User: The target is the bacterial large ribosomal subunit protein bL21.

Target sequence: MYAIVDVGGKQYKVEEEQIIYVEKVKSVEAGDEITLDKVLFLKTDENSKVGTPYVDGAKVVAEVVEHGKDRKVQIVKFEGRKNYRRKKGHRQPYTALKVKEIQG

Starting nanobody, numbered sequentially along the chain: QVQLVESGGGSVQAGGSLRLSCAASGSISNIFSMGWYRQAPGKQRELVAAIYSNGGTRYADFVKGRFTISRDNAKNTVYLQMNSLKPEDTAVYYCKARKRDPYRPYLLSSYWGQGTQVTVSS

Predicted complex (target, then binder):
């Protein structure tokens, strides 16, 4: 059983007991329980449900594990060209969520 | 804000039945789910059954059709009908409610009852 959820405009495949890393969810702290109500797709043992745009009544319950940031990437420099392309480290704020329940 | 009062626990022989009740009172708007958890001595608290605001239900695998969760919305009460009880079902049974935050509905708060003892003898 799995679901596809929209969190902050991005889509994630989720299964129970999985930890997923999403863009930072404002105003929650480690230990909080939250719902992810924007369920786009739900696969059960018996069938699939496709949202229009969301699967009615489907909910995901998750626990906030932590907030953090991704590692910086190395700087890439192209000598002899006017266009510097820097793969500048952008520390993406994230929230780690443990998926506790998929209801649908 | 939410008060939960369990009742219906007790002692029963294997194969017997019990019905647990959990009455909710206080600030009971925006309830997301109500359910039953159990904890045997030396074990972690584990889900038994839950009922969600949309009427959907969830059962732990060990229930295997023996228990039924139901709700009476007029009485704000959730029931757990427990049939074909086994000694392994001996535990303290706790009622849990999850309530959505009124300003941030994605955020859940949990409330627990004090628990009711269920003892199943061989």
């Amino acid at each position: 059983m799995y679901a596809i959820v929209d969190v902050g405009g991005k889509q994630y495949k989720v299964e129970e007991e999985q930890i997923i890393y999403v863009e930072k969810v404002k105003s929650v702290e480690a230990g909080d329980e939250i719902t992810l109500d924007k369920v786009l797709f739900l696969k059960t043992d018996e069938n699939s449900k496709v949202g229009t745009p969301y699967v009615d009544g489907a909910k995901v319950v998750a626990e906030v594990v932590e907030h953090g940031k991704d590692r910086k990437v190395q700087i890439v420099k192209f000598e002899g060209r006017k266009n510097y392309r820097r793969k500048k480290g952008h520390r993406q704020p994230y929230t780690a969520l443990k998926v506790k329940e998929i209801q649908g | 804000q939410v008060q939960l009062v369990e009742s219906g626990g007790g002692s029963v022989q294997a194969g017997g039945s019990l019905r647990l009740s959990c009455a909710a009172s206080g600030s009971i708007s925006n309830i997301f789910s109500m359910g039953w958890y159990r904890q045997a001595p030396g074990k972690q608290r584990e889900l038994v059954a839950a009922i969600y605001s949309n009427g959907g239900t969830r059962y732990a695998d060990f229930v295997k059709g023996r228990f039924t969760i139901s709700r009476d919305n007029a009485k704000n009460t959730v029931y757990l009908q427990m049939n074909s009880l086994k000694p392994e079902d001996t535990a303290v049974y706790y009622c849990k409610a999850r309530k959505r935050d009124p300003y941030r509905p994605y955020l859940l708060s949990s409330y627990w009852g004090q628990g009711t003892q269920v003892t199943v003898s061989s």

Reply: All structures and binding effects here come from computational prediction, not laboratory measurement.

User: Is a design with binder swaps R98L and L108V expected to keep, gain or lose binding?

Reply: It is likely to lose a great deal. In CDR3, R98 forms salt bridges with target E33 and E101, while L108 lies against target E33, I34, T35 and V61 and makes a backbone hydrogen bond with E33. The swaps remove a charge and shorten a hydrophobic side chain, and no reliable pose emerges. Either could be responsible.

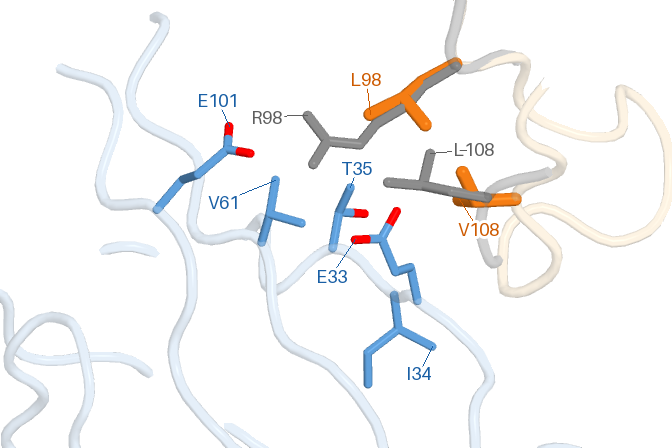
R98L and L108V overlaid on the parent's pose near target E33, V61 and E101, with old side chains gray, new ones orange and target residues blue. The close-ups each come from a single predicted structure, whose polar contacts are dashed; a bond that most other predictions lack is treated as absent in the text.

User: Is R58I with R98Y predicted to bind better or worse than the parent, still the starting design?

Reply: Far worse, by prediction, with no dependable placement. R58, in CDR2, pairs with target E16 and rests against E101. Neither replacement is charged, so both arginines' salt bridges are forfeited.

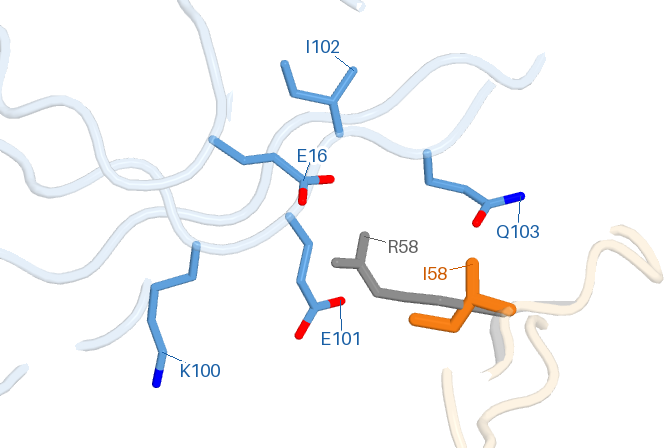
R58I overlaid on the parent's pose near target E16 and E101.

User: Would N54Y with L108I be expected to raise or lower binding?

Reply: Lower it sharply, most likely. N54, in CDR2, hydrogen-bonds to the backbone of target G57. Tyrosine may be too bulky there, or isoleucine's branching may disturb the fit at binder position 108, but the uncertain pose cannot distinguish these.

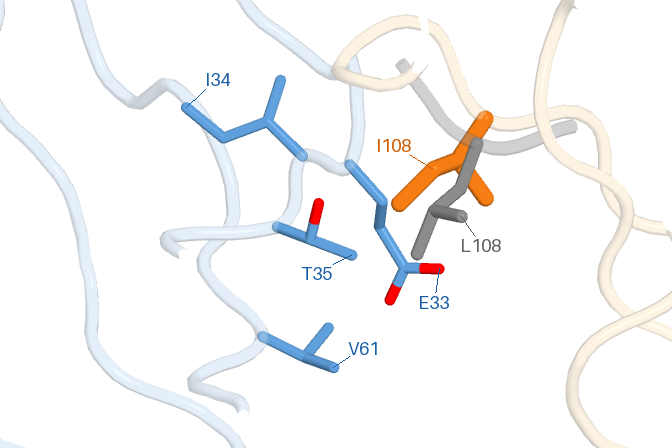
L108I overlaid on the parent's pose near target E33, I34, T35 and V61.

User: What would you anticipate from P105L?

Reply: A steep predicted decline, leaving no credible pose. P105 only grazes target T35, so contacts don't explain it. Proline's rigidity may hold CDR3 in shape.

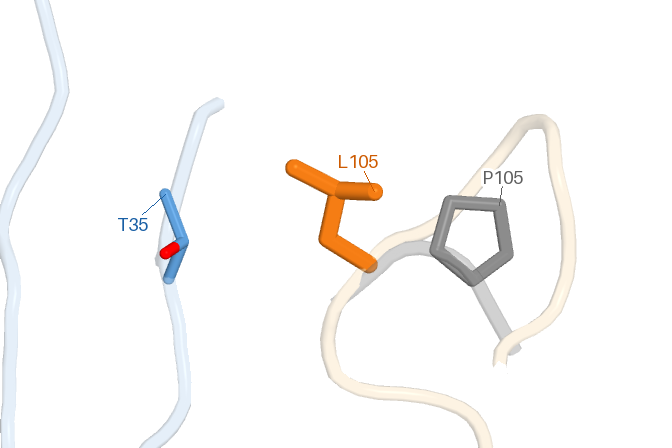
P105L beside target T35.

User: Is G56L with R58H predicted to be the better binder?

Reply: No, it is predicted to be much worse and finds no convincing pose. Leucine adds bulk where G56 just brushes target Q103. Histidine, shorter than arginine and mostly neutral, is unlikely to preserve the salt bridge to target E16.

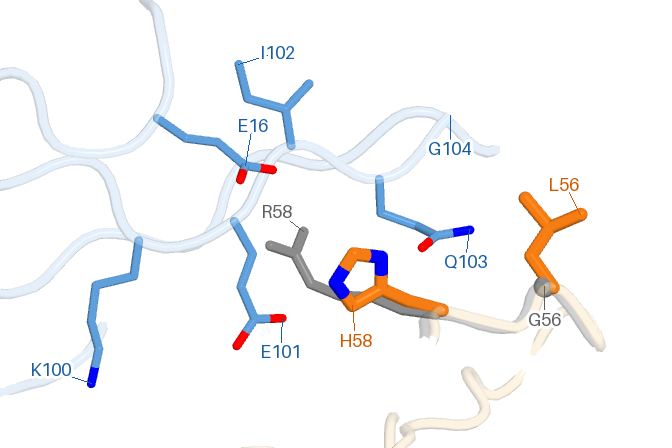
G56L and R58H overlaid on the parent's pose near target E16 and Q103.

User: Is L107W with S110H expected to keep, gain or lose binding?

Reply: It is predicted to lose binding. Tryptophan rests against target D32 as leucine does, and H110 adds packing and a hydrogen bond to target E33, which serine scarcely reaches. These contacts don't account for the drop.

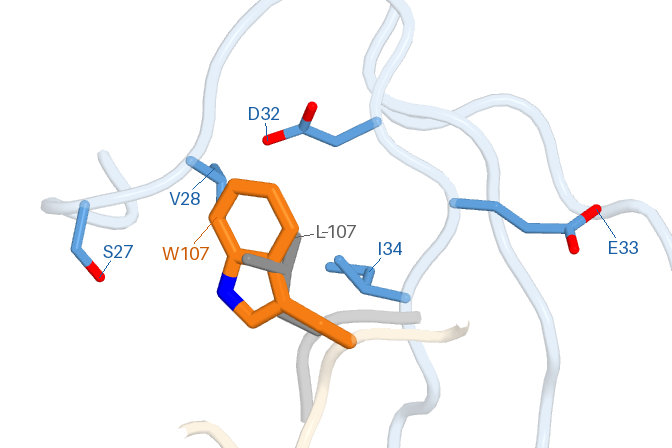
L107W near target V28, D32 and E33.

User: Does R98M alone come out better or worse than the parent?

Reply: Much worse in the prediction, with no trustworthy pose. Methionine is long and flexible like arginine but uncharged, which suggests that the salt bridges to target E33 and E101 are what matter.

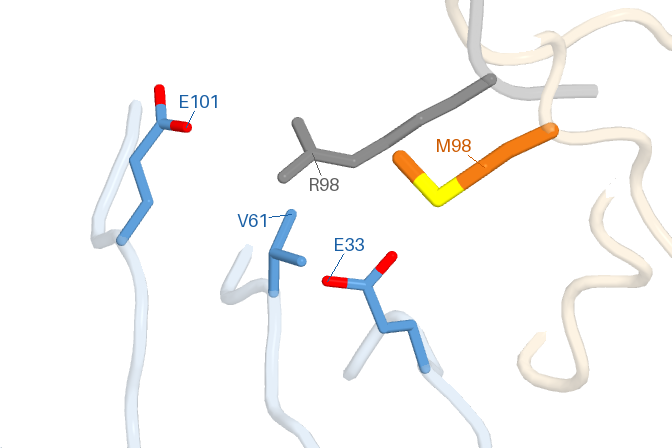
R98M near target E33, V61 and E101.

User: Would L107T be expected to raise or lower binding?

Reply: Lower it greatly, most likely, as the binder no longer settles into a clear position. Small, polar threonine probably cannot reproduce leucine's packing against target D32.

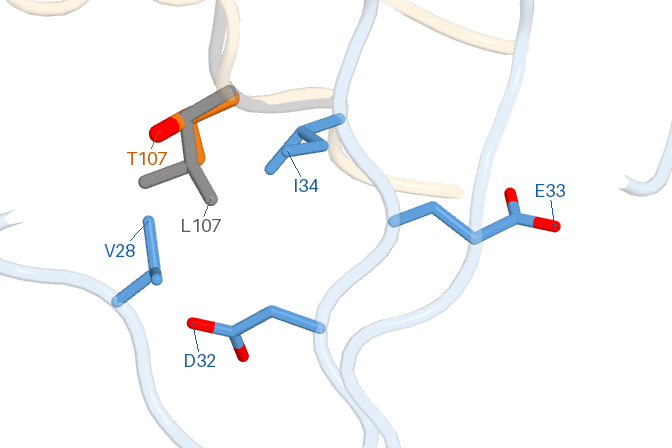
L107T overlaid on the parent's pose near target V28, D32 and I34.

User: What outcome would you expect from Y106E?

Reply: A large decline in modelled binding, with no reliable pose. Y106 leans on target V28 and makes a backbone hydrogen bond with T35. Glutamate could keep that bond in principle, but it puts a charge beside a hydrophobic surface, a plausible cause.

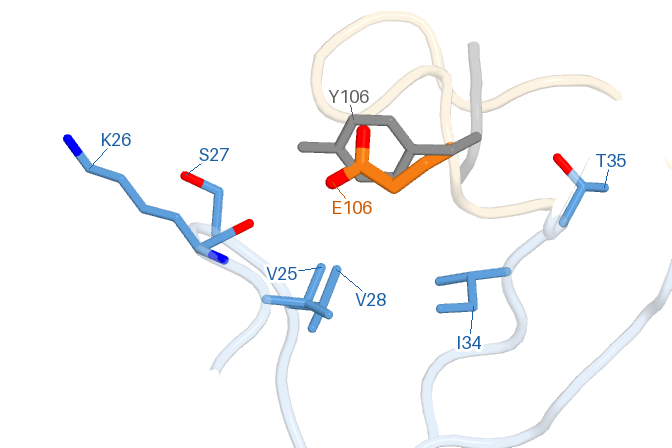
Y106E overlaid on the parent's pose near target V25, V28, I34 and T35.

User: Is N30S with F32N predicted to be better?

Reply: Yes, predicted better, and it becomes the parent. In CDR1, position 30 makes no lasting contact either way. F32 lies against target T35, K59 and V61, whereas N32 hydrogen-bonds to target Q103. Binder R98 now reaches target V61 and binder R100 meets K59, though R58 leaves E101. The contacts point toward F32N, but neither swap is tested alone.

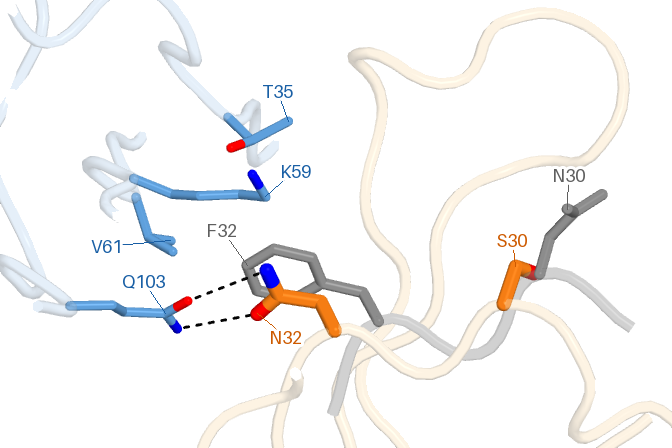
N30S and F32N, with target T35, K59, V61 and Q103.

User: Is R98M with R100K expected to keep, gain or lose binding?

Reply: It is likely to lose heavily, and its pose is uncertain. Lysine retains the charge with which R100 pairs with target D37, but methionine again gives up the bridges to E33 and E101. The earlier R98M result suggests that this swap could suffice.

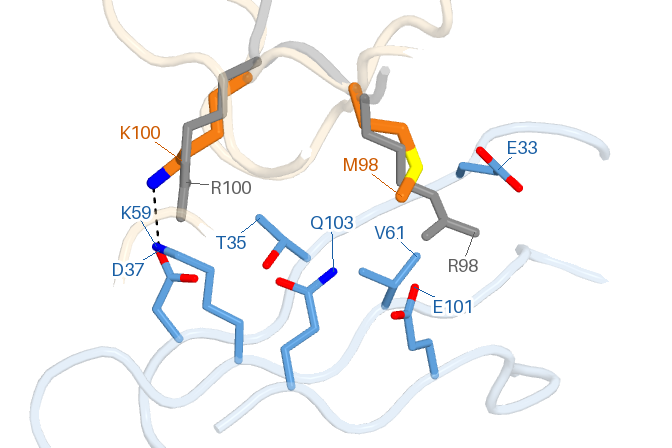
R98M and R100K near target E33, D37 and E101.

User: Is N32A predicted to bind better or worse than the parent?

Reply: Worse, as modelled. Alanine loses the hydrogen bond to target Q103 and makes no consistent contact instead. Asparagine therefore seems to contribute through its amide, beyond simply being smaller than phenylalanine.

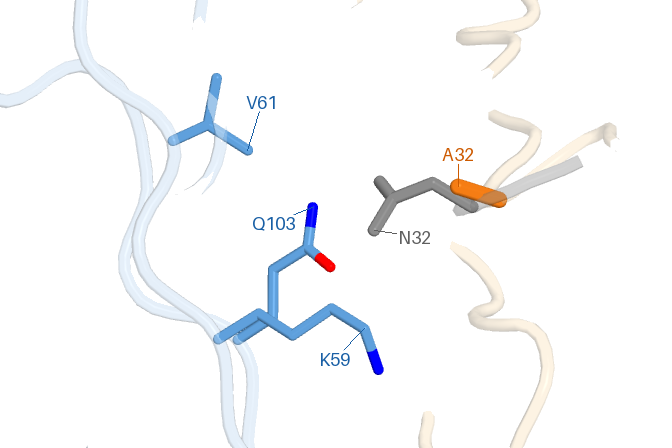
N32A near target K59, V61 and Q103.

User: Would R104N be expected to raise or lower binding?

Reply: Raise it, most likely, so this is the new parent. Both side chains hydrogen-bond to the backbone of target S27, so that bond needs no charge. Binder Y106 moves from target V28 onto V25 and I34, while Y52 loses its hydrogen bond to target E101 and R100 its packing on K59. The shorter residue may let CDR3 sit more snugly.

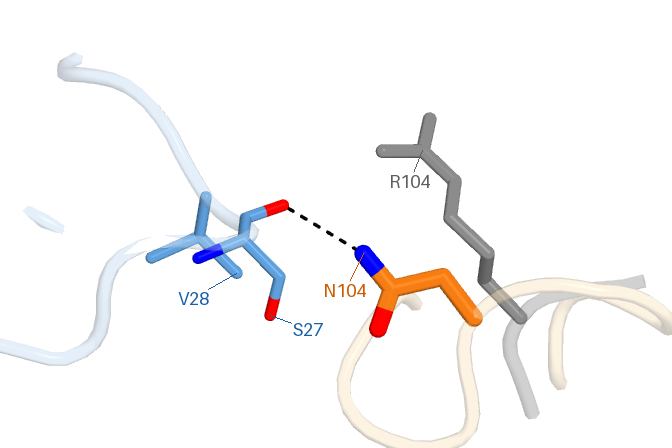
R104N beside target S27 and V28.

User: What would you anticipate from Y52W with R100K?

Reply: A predicted improvement, and both swaps carry forward. Like tyrosine, W52 lies against target E101 and Q103, but the larger ring also reaches G104 and restores a hydrogen bond to E101. Binder N54 gains a bond to the backbone of target G104. Binder K100 keeps the D37 salt bridge, contacts T35 and no longer sits close to the target's positive K59. Either swap could supply the gain.

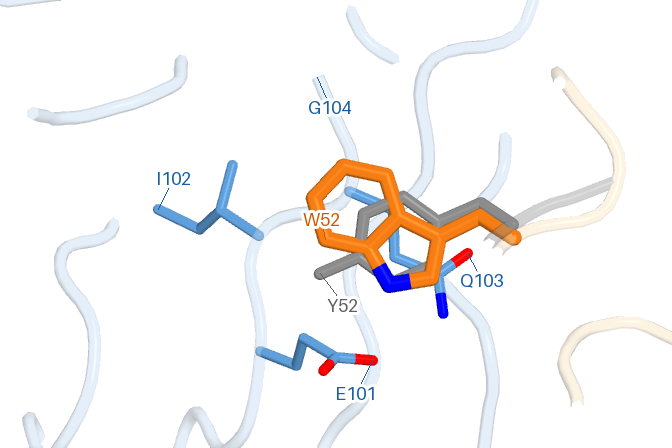
Y52W against target E101, Q103 and G104.

User: Is R58Y predicted to be the better binder?

Reply: No, predicted far worse, without a dependable pose. Tyrosine cannot form the salt bridge to target E16. This single swap supports a need for positive charge here, consistent with the isoleucine and histidine designs.

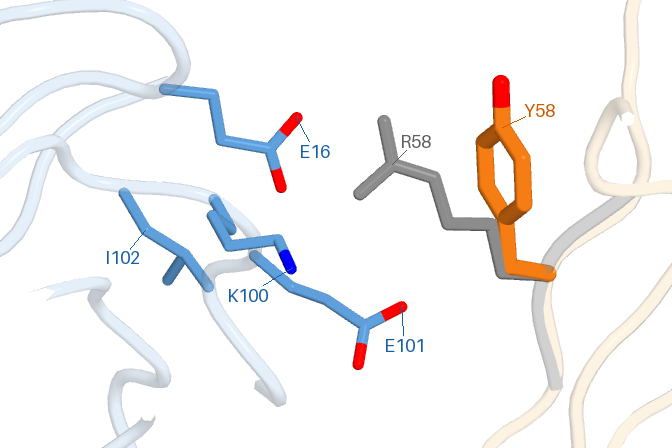
R58Y overlaid on the parent's pose near target E16 and E101.

User: Is N32L with R98Y expected to keep, gain or lose binding?

Reply: It is likely to lose a lot. L32 gives up the bond to target Q103 and merely skims K59. Y98 still lies against target E33 and V61 and hydrogen-bonds to E33, but both salt bridges vanish. Binder W52 gains contacts with target K59, V61 and Q103, while it and N54 lose G104. The new contacts apparently cannot replace the lost ones.

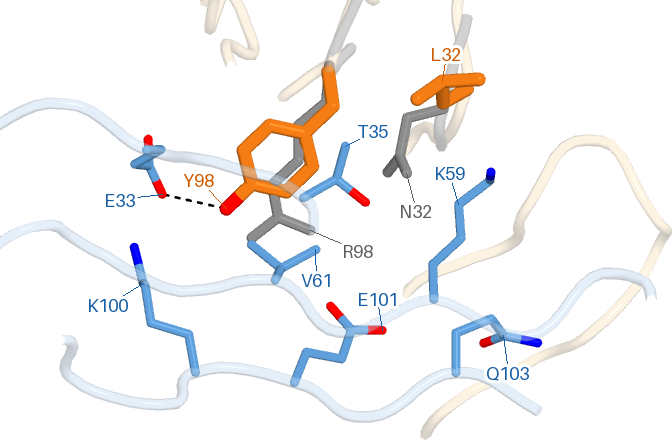
N32L and R98Y near target E33, V61, E101 and Q103.

User: Does S53K with L107V come out better or worse than the parent?

Reply: Predicted binding is worse. S53 lightly touches target K59, while lysine finds no stable partner. V107 only brushes target D32 and its neighbours, perhaps being too short to pack as leucine does. Binder Y106 regains target V28, but R98 loses V61.

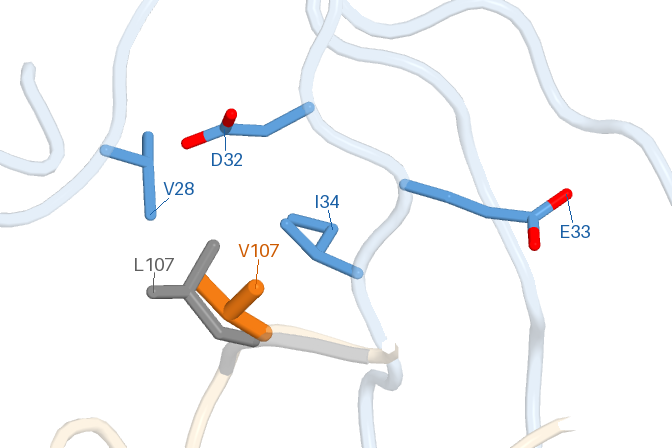
L107V near target V28, D32, E33 and I34.

User: Would P105L with Y106R be predicted to raise or lower binding?

Reply: Lower it substantially, most likely. Binder position 105 still only grazes target T35. R106 loses tyrosine's packing on target V25, I34 and L36 and the backbone bond with T35. The pose shifts, costing some contacts of binder N54 and R98. Charge probably suits this hydrophobic patch poorly, though P105L is also damaging alone.

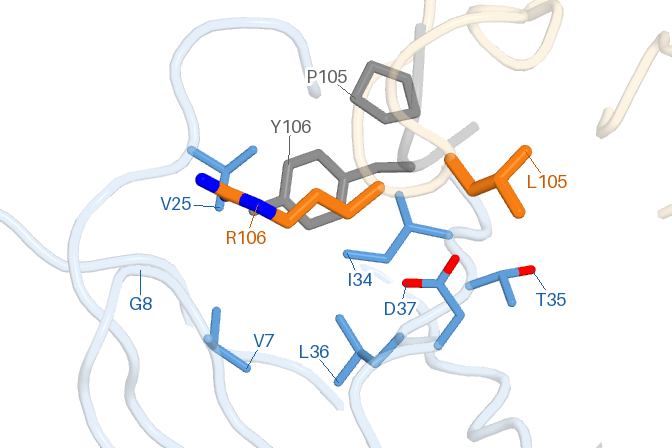
P105L and Y106R near target V25, I34, T35 and L36.

User: Which design is best overall, and what does this target want?

Reply: The best carries N30S, F32N, Y52W, R100K and R104N. It is predicted to bind far better than the start, with a confidently modelled interface.

Final sequence: QVQLVESGGGSVQAGGSLRLSCAASGSISSINSMGWYRQAPGKQRELVAAIWSNGGTRYADFVKGRFTISRDNAKNTVYLQMNSLKPEDTAVYYCKARKKDPYNPYLLSSYWGQGTQVTVSS

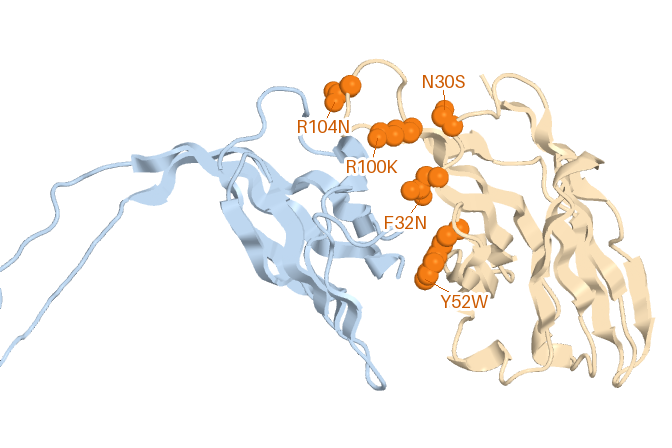
The final complex, with the target pale blue, the binder pale orange and changed side chains as orange spheres.

The predictions favor positive binder side chains facing the target's acidic residues: R58 for E16, R98 for E33 and E101, and lysine or arginine at binder position 100 for D37.

They also favor binder Y106 and L108 pairing backbones with the target's E33 to T35 strand while covering V25, I34, L36 and V61. Between them, binder L107 rests on target D32, and the preceding P105 probably shapes the loop.

Around the edges, the favored design uses binder asparagines for hydrogen bonds: N32 to target Q103, N54 to the G57 and G104 backbones, and N104 to the S27 backbone. Binder W52 covers target E101, Q103 and G104.

In the binder, the predictions argue against neutralizing R58 or R98, putting charge at 106, replacing P105 or L107, or removing the amide at 32. Changes to L108 appear only in combination, so its tolerance is less certain.